The starting design was an 83-residue minibinder that set its β-strands and a helix against a Rieske domain-containing protein from Brevibacillus.

Target sequence: MEGQFRMEHLVCERSRLVERKPVFVNVEGMDVGVVLIKDQVHAVENSCPHAEGPVCLGDVSNRVRMKLDENKLNRGEYASPDEVNIVCPWHGLEFDIASGVCTADSRFKLHKLAAIERDGKIYISL

Starting binder sequence: NPYRPKILKIGRNNGHIRAIIRFKGKEVPTFVKVDGDYINVFVVNDRDEPVRARLPRIPGATPRQLIEQVIDNAKFFIRVVVQ

Computed backbone of the complex, before any changes:
């Protein structure tokens, strides 16, 4: 079991995190964005799988969905209360922060890292 | 250019500019709405799901100009959505 020798890297005090505003840390040469969303901490490599753009510098917002009728006409758009996306600032691709999956094409996926909260501190586990 | 999406129809629908574009033999509903310094673009995929990209706004705001900007500046997005 690999879990007996963990590679944990201190990021910051949890109190430093602000909802939907990432802090950045270098973890063994990898640029990582660490962001608090709905009381959950997410750690994401700051590299878009499309073209390596700095995805963690993009908007973090609720996913906007559009309802279509049977004729493919827009019946309204709404912000989904349970889905939070990050938008890469280079080409506008959106990723679900929970799964890391691109909404346009599930073949693109953010590289998510395990985040650990312990004794008021945030760590990243490789 | 045979590889560029072609605009078949432009109109308005529920606060968006709606276009039907022809790409890879398919007629693809596309919706564009200006949102401050950005444009929000929905393209309907093969499962009839509109999928959004969010792009920097470019001046020149006629409905046709906005759709042309999407075609020119979001071609990767259109390619991944339309198989």
């Amino acid at each position: 079991m690999e879990g007996q020798f963990r590679m944990e890297h201190l990021v910051c005090e949890r109190s430093r995190l602000v909802e939907r505003k990432p802090v950045f840390v270098n973890v063994e040469g990898m640029d990582v964005g660490v962001v608090l969303i709905k009381d959950q901490v997410h750690a994401v490599e700051n590299s878009c799988p499309h073209a390596e753009g700095p995805v963690c510098l993009g908007d973090v917002s609720n996913r906007v969905r559009m309802k279509l009728d049977e004729n493919k006409l827009n019946r309204g758009e709404y912000a989904s209360p349970d889905e939070v996306n990050i938008v890469c600032p280079w080409h506008g691709l959106e990723f679900d922060i929970a799964s890391g999956v691109c909404t346009a094409d599930s073949r693109f996926k953010l590289h998510k890292l395990a985040a650990i909260e312990r004794d008021g501190k945030i760590y990243i586990s490789l | 250019n045979p590889y560029r999406p072609k605009i078949l129809k432009i109109g308005r629908n529920n606060g968006h500019i709606r276009a039907i574009i022809r790409f890879k033999g398919k007629e693809v509903p596309t919706f564009v709405k200006v949102d401050g310094d950005y444009i929000n673009v929905f393209v309907v995929n093969d499962r009839d799901e509109p999928v959004r990209a969010r792009l920097p706004r470019i001046p020149g705001a006629t409905p046709r100009q906005l759709i042309e900007q999407v075609i020119d500046n979001a071609k990767f997005f259109i390619r991944v959505v339309v198989q």

At one end of the interface, binder residues N13, N14, H16 and R18 formed hydrogen bonds with the target loop spanning K72 to N74. In the middle, the binder's F31, F42, V44 and P50 covered a hydrophobic patch made of target V64, M66 and L68. Farther along, binder R52 and R54 formed salt bridges with target E94 and D59, respectively, and the helix rested F76 and F77 on the surface around target L93 and A104.

Every structure and binding effect here was computed, so each is a model's best guess rather than a measurement. Each mutant was built on the best design so far, the baseline, and compared with it.

The first mutant, H16F in the binder's second strand, left predicted affinity about the same. Phenylalanine kept the histidine's contacts with target M66 and E77 but gave up its hydrogen bond to N74. That bond may have been worth little, or the more hydrophobic ring may have made up for it. The baseline kept H16.

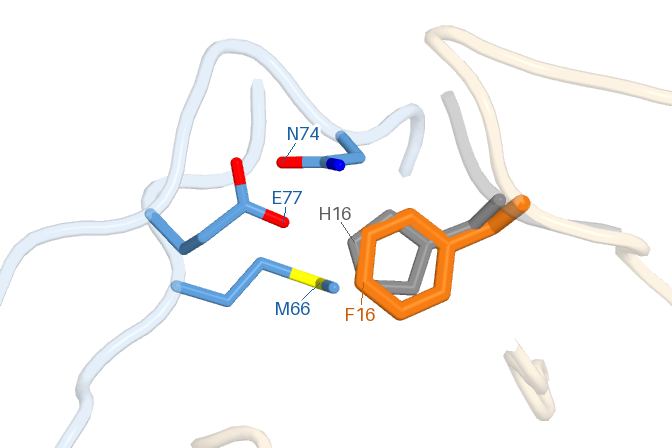
H16F beside target M66, N74 and E77, with the old side chain in gray, the new one in orange and target residues in blue. In every panel, a dashed line is a polar contact in that particular model; some don't hold up in repeat predictions, and the text doesn't count them.

With R18M, on the same strand, predicted affinity fell sharply. Arginine had leaned against target L73 while donating a hydrogen bond to the backbone of K72. Methionine preserved only the L73 contact, and new contacts elsewhere did not compensate. Arginine's polar tip therefore seemed to matter, and R18 stayed.

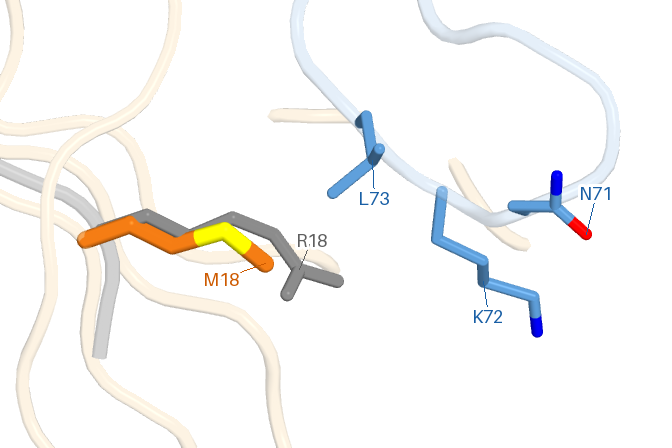
R18M with target N71, K72 and L73.

F31Y, in the third strand, lowered predicted affinity and was dropped. The added hydroxyl made hydrogen bonds to the target backbone at K72 and N74, and the ring still met M66 and N74, but it lost L68. Burying a hydroxyl means stripping water from it, and the new bonds probably did not repay both that cost and the lost hydrophobic contact.

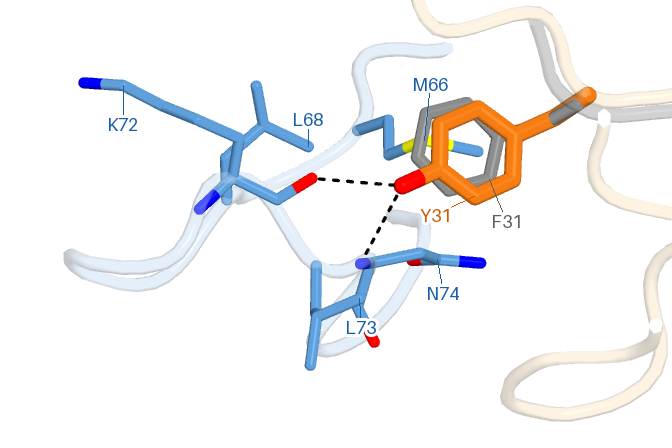
F31Y among target M66, L68, K72, L73 and N74.

Predicted affinity fell steeply with V51N in the fifth strand, so valine remained. Both side chains lay against target T103 and A104, and the only contact lost was between binder F42 and target R65. The contacts hardly explain so large a drop. Asparagine is more polar than valine and less suited to a β-strand, and either property could have contributed.

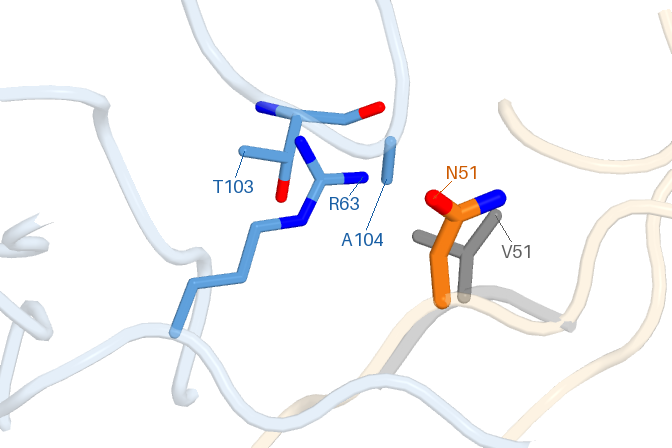
V51N near target R63, T103 and A104.

Two positions along, A53H brought a fall in predicted affinity and was set aside. Alanine had only grazed target G92 and E94. Histidine also brushed H91, L93 and A104 without settling against any of them, while binder F76 lost contact with target L93. The larger side chain may have crowded a space that suited a small one.

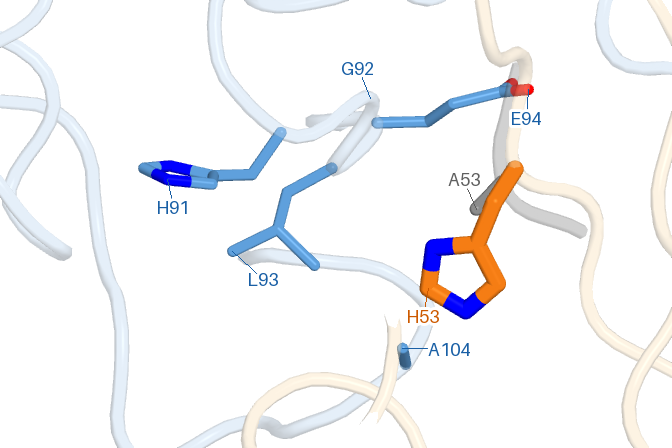
A53H with target H91, G92, L93, E94 and A104.

N13I, in the first strand, sent predicted affinity far below the baseline and was discarded. Isoleucine still touched target L73 but lost asparagine's contact with N74, including a hydrogen bond to its backbone. Nearby, binder N14 no longer nestled against target N74, R18 lost its bond to target K72, and P29 parted from K72 too. N13 appeared to help hold this target loop where its neighbors could reach it.

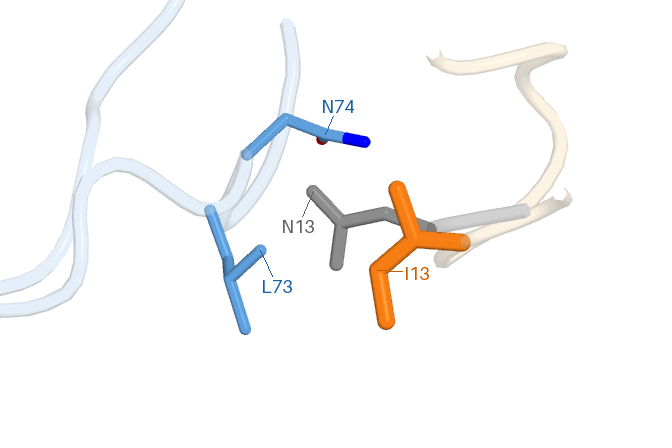
N13I beside target L73 and N74.

In the adjoining binder loop, N14D made no real difference to predicted affinity. Asparagine had rested against target N74 and bonded to its backbone, whereas aspartate only skimmed N74, R75 and G76. The lost interactions were apparently dispensable, but with nothing gained, the baseline stood.

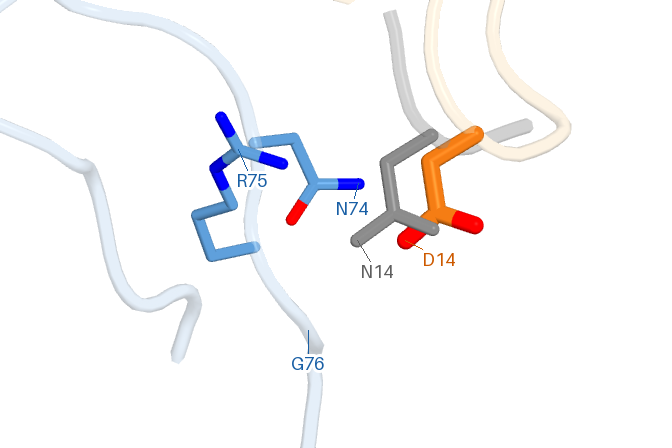
N14D near target N74, R75 and G76.

With F42W in the fourth strand, predicted affinity rose. Tryptophan lay across target V64, R65 and M66, just as phenylalanine had. Since the partners were the same, the likely explanation is that the broader ring covered this largely hydrophobic surface more fully. The F42W mutant became the baseline.

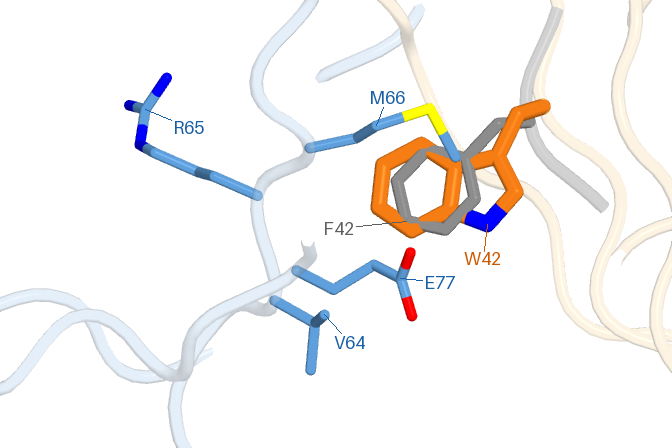
F42W with target V64, R65, M66 and E77.

N40D, also in the fourth strand, reduced predicted affinity and was not kept. Neither side chain made a lasting contact with the target, although a salt bridge appeared between binder K33 and target E77. The contacts leave this result unexplained.

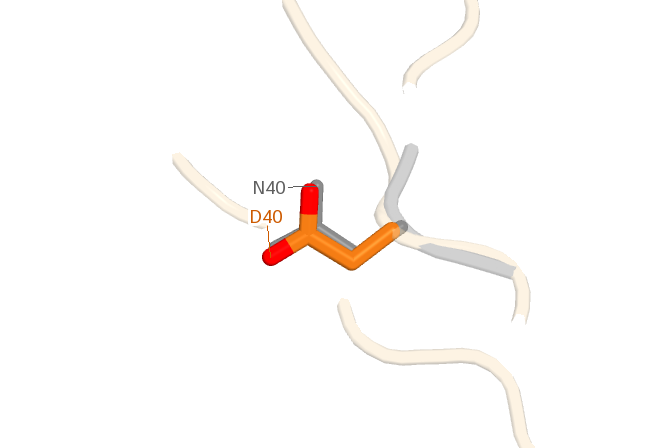
N40D, with no target residue close enough to be drawn.

Predicted affinity also fell with P50A in the fifth strand. Proline's ring had reached both M66 and L68 on the target, while alanine reached only M66. Contacts shifted around the binder's helix as well, so the cause may not have been purely local, but thinner coverage of the hydrophobic patch is a plausible one. Proline was retained.

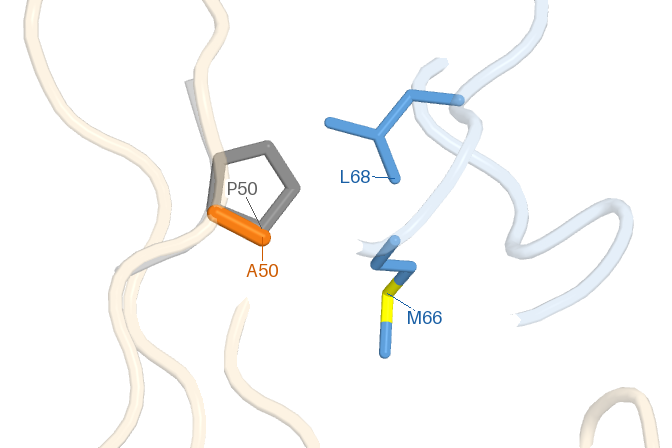
P50A beside target M66 and L68.

On the helix, F77I took predicted affinity down and was rejected. In this baseline, phenylalanine spanned target L93 and A104, but isoleucine kept only A104. Binder L55 and V81 also lost touch with target H91 and A104, respectively. A shorter, branched side chain seemed unable to replace the ring's reach.

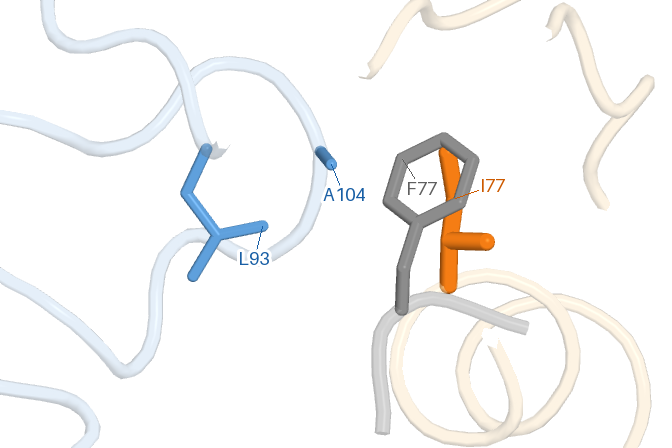
F77I with target L93 and A104.

The N13L mutant showed a fall in predicted affinity, so asparagine stayed. Like isoleucine, leucine held on to target L73 while losing N74 and the hydrogen bond to its backbone. Binder R18 again lost its bond to target K72, and a new one from binder W42 to target E77 did not make up the difference. Similar losses from differently shaped hydrophobic residues suggested that the amide was what counted at position 13.

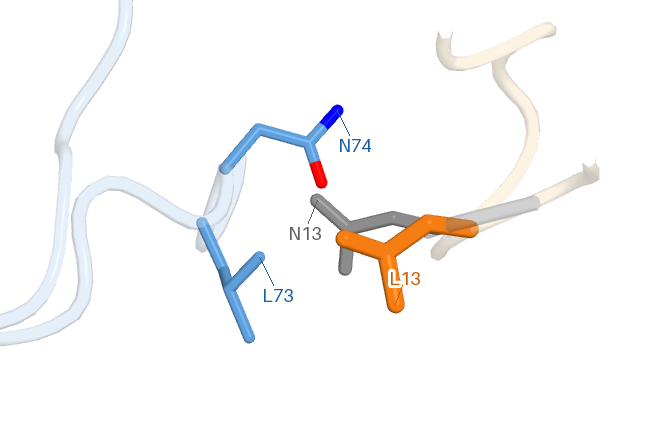
N13L beside target L73 and N74.

P56F, in the fifth strand, kept predicted affinity roughly level and was not adopted. Despite its size, phenylalanine made only glancing contact with target P89, as proline had. The binder's helix gained contacts with target H91 and A104 and lost others with H50 and L93, in a reshuffle that may have evened out.

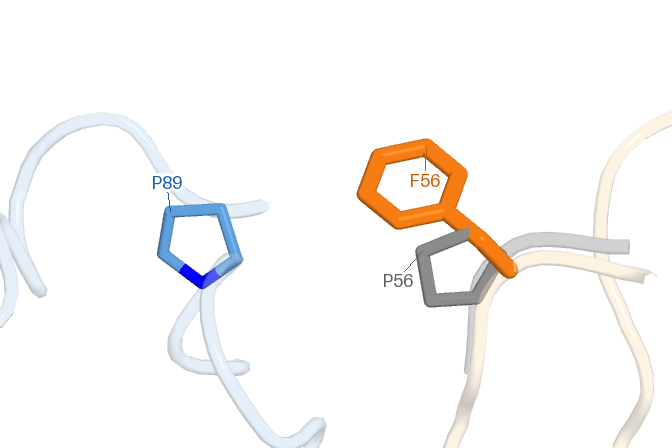
P56F near target P89.

Next door, L55F caused predicted affinity to fall. Both leucine and phenylalanine sat against target H91, but in the mutant, binder F77 no longer met target L93. The bulkier ring may have disturbed the fit of the helix without finding a new partner of its own. The baseline kept leucine.

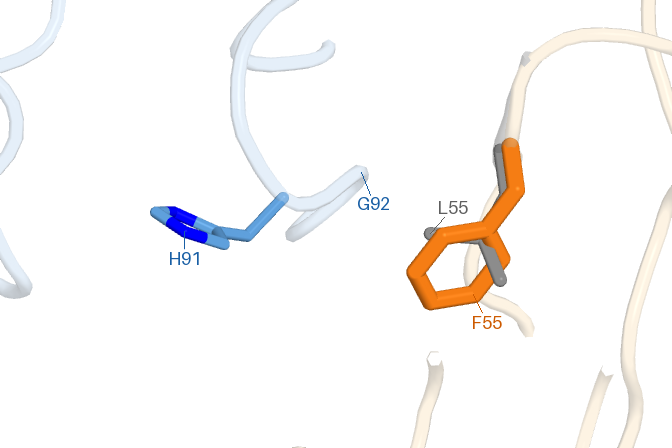
L55F with target H91 and G92.

N73L, on the helix, raised predicted affinity. Asparagine had made no consistent target contact, and leucine itself only brushed H91. Elsewhere, binder F76 gained target H91, R18 bonded to the backbone of target N71, and Q83 bonded to target R107, while some contacts with target T103, D105 and F108 disappeared. Leucine favors helices more than asparagine does, so the benefit may have come indirectly from a steadier or better-seated helix. N73L joined F42W in the baseline.

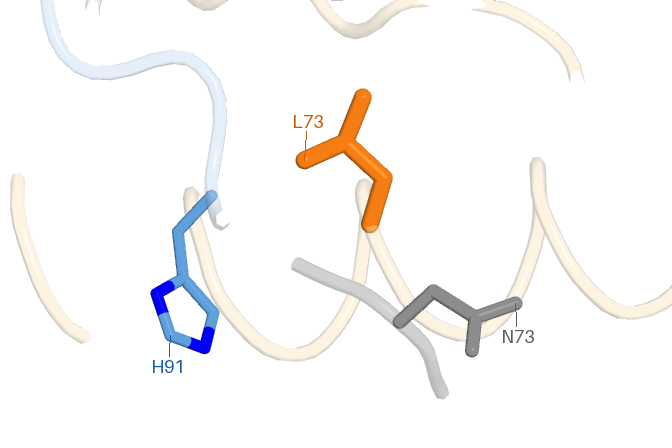
N73L near target H91.

Tried on this new baseline, H16F again left predicted affinity essentially unchanged. Phenylalanine kept target M66 and added E77, but the histidine's hydrogen bond to N74 vanished, as did bonds from binder N14 and Q83. Either ring seemed acceptable here, and histidine remained.

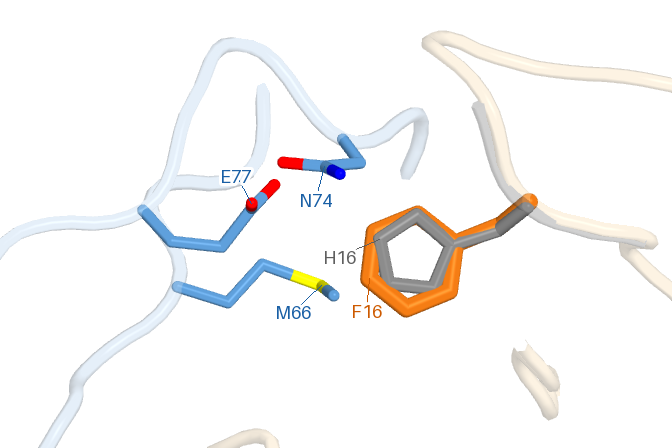
H16F with target M66, N74 and E77.

Predicted affinity held about steady with A74V on the helix. Neither alanine nor valine engaged the target in a sustained way, so the extra bulk presumably had nothing to act on. The change was not carried forward.

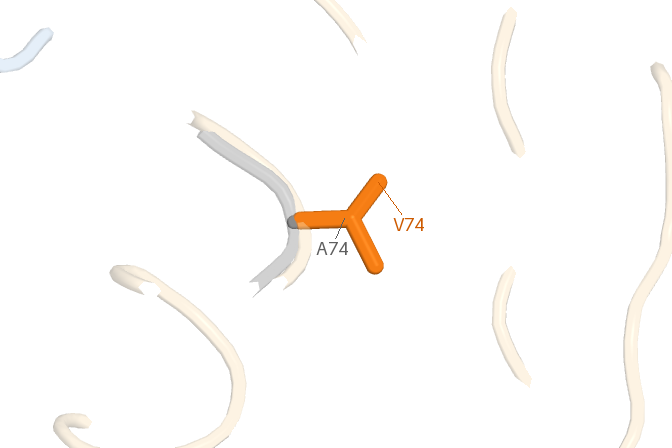
A74V, with no target residue near enough to show.

V70I, another helix change, had little effect on predicted affinity and was left out. Valine had no stable partner on the target, and lengthening it by one carbon did not give it one.

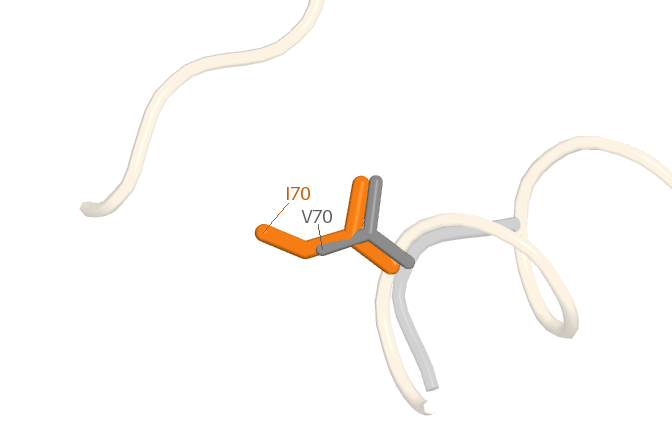
V70I, with no target residue within drawing range.

With R54Y in the fifth strand, predicted affinity fell a long way. The backbone hydrogen bond to target G92 survived, but neutral tyrosine could not replace arginine's salt bridge to target D59. The binder shifted on the target, and its N13 and N14 lost their bonds to the backbone of target N74. The charge pair probably helped position the whole interface, and R54 was kept.

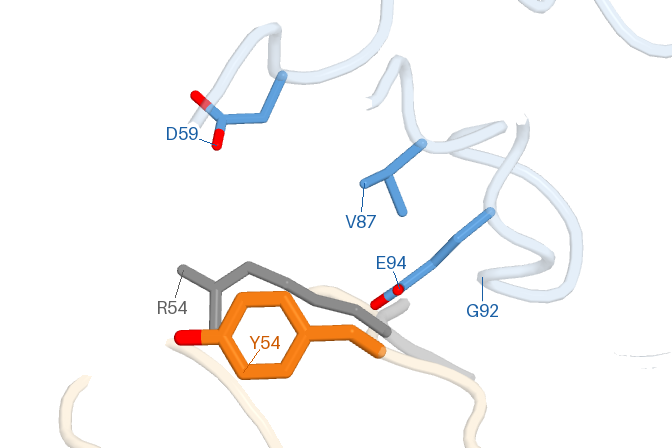
R54Y among target D59, V87, G92 and E94.

The best design overall carried F42W and N73L. Its predicted affinity was far above that of the starting design, and its interface was modelled with confidence.

Final binder sequence: NPYRPKILKIGRNNGHIRAIIRFKGKEVPTFVKVDGDYINVWVVNDRDEPVRARLPRIPGATPRQLIEQVIDLAKFFIRVVVQ

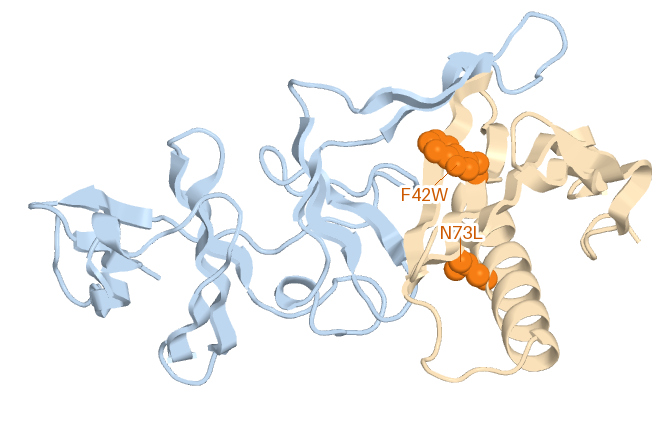
The final complex, with the target in pale blue, the binder in pale orange and the changed side chains, W42 and L73, as orange spheres.

Taken together, the predictions favored a binder that covered the target's V64, M66 and L68 patch with broad, nonpolar side chains: tryptophan at 42, phenylalanine at 31 and proline at 50. Around target H91, L93 and A104, they favored valine at 51, a small residue at 53, leucine at 55 and 73, and the long reach of phenylalanine at 77, alongside the untested F76. Polar anchors flanked these surfaces, with binder N13 and R18 bonding to the backbone of the target's N71 to N74 loop and a positive R54 pairing with target D59.

Binder positions 14, 16, 56, 70 and 74 tolerated the changes tried but gained nothing from them. The predictions argued against replacing the polar anchors with hydrophobic or aromatic residues, adding polarity at 31 or 51, placing a negative charge at 40, trimming 50 or 77, and putting larger rings at 53 or 55.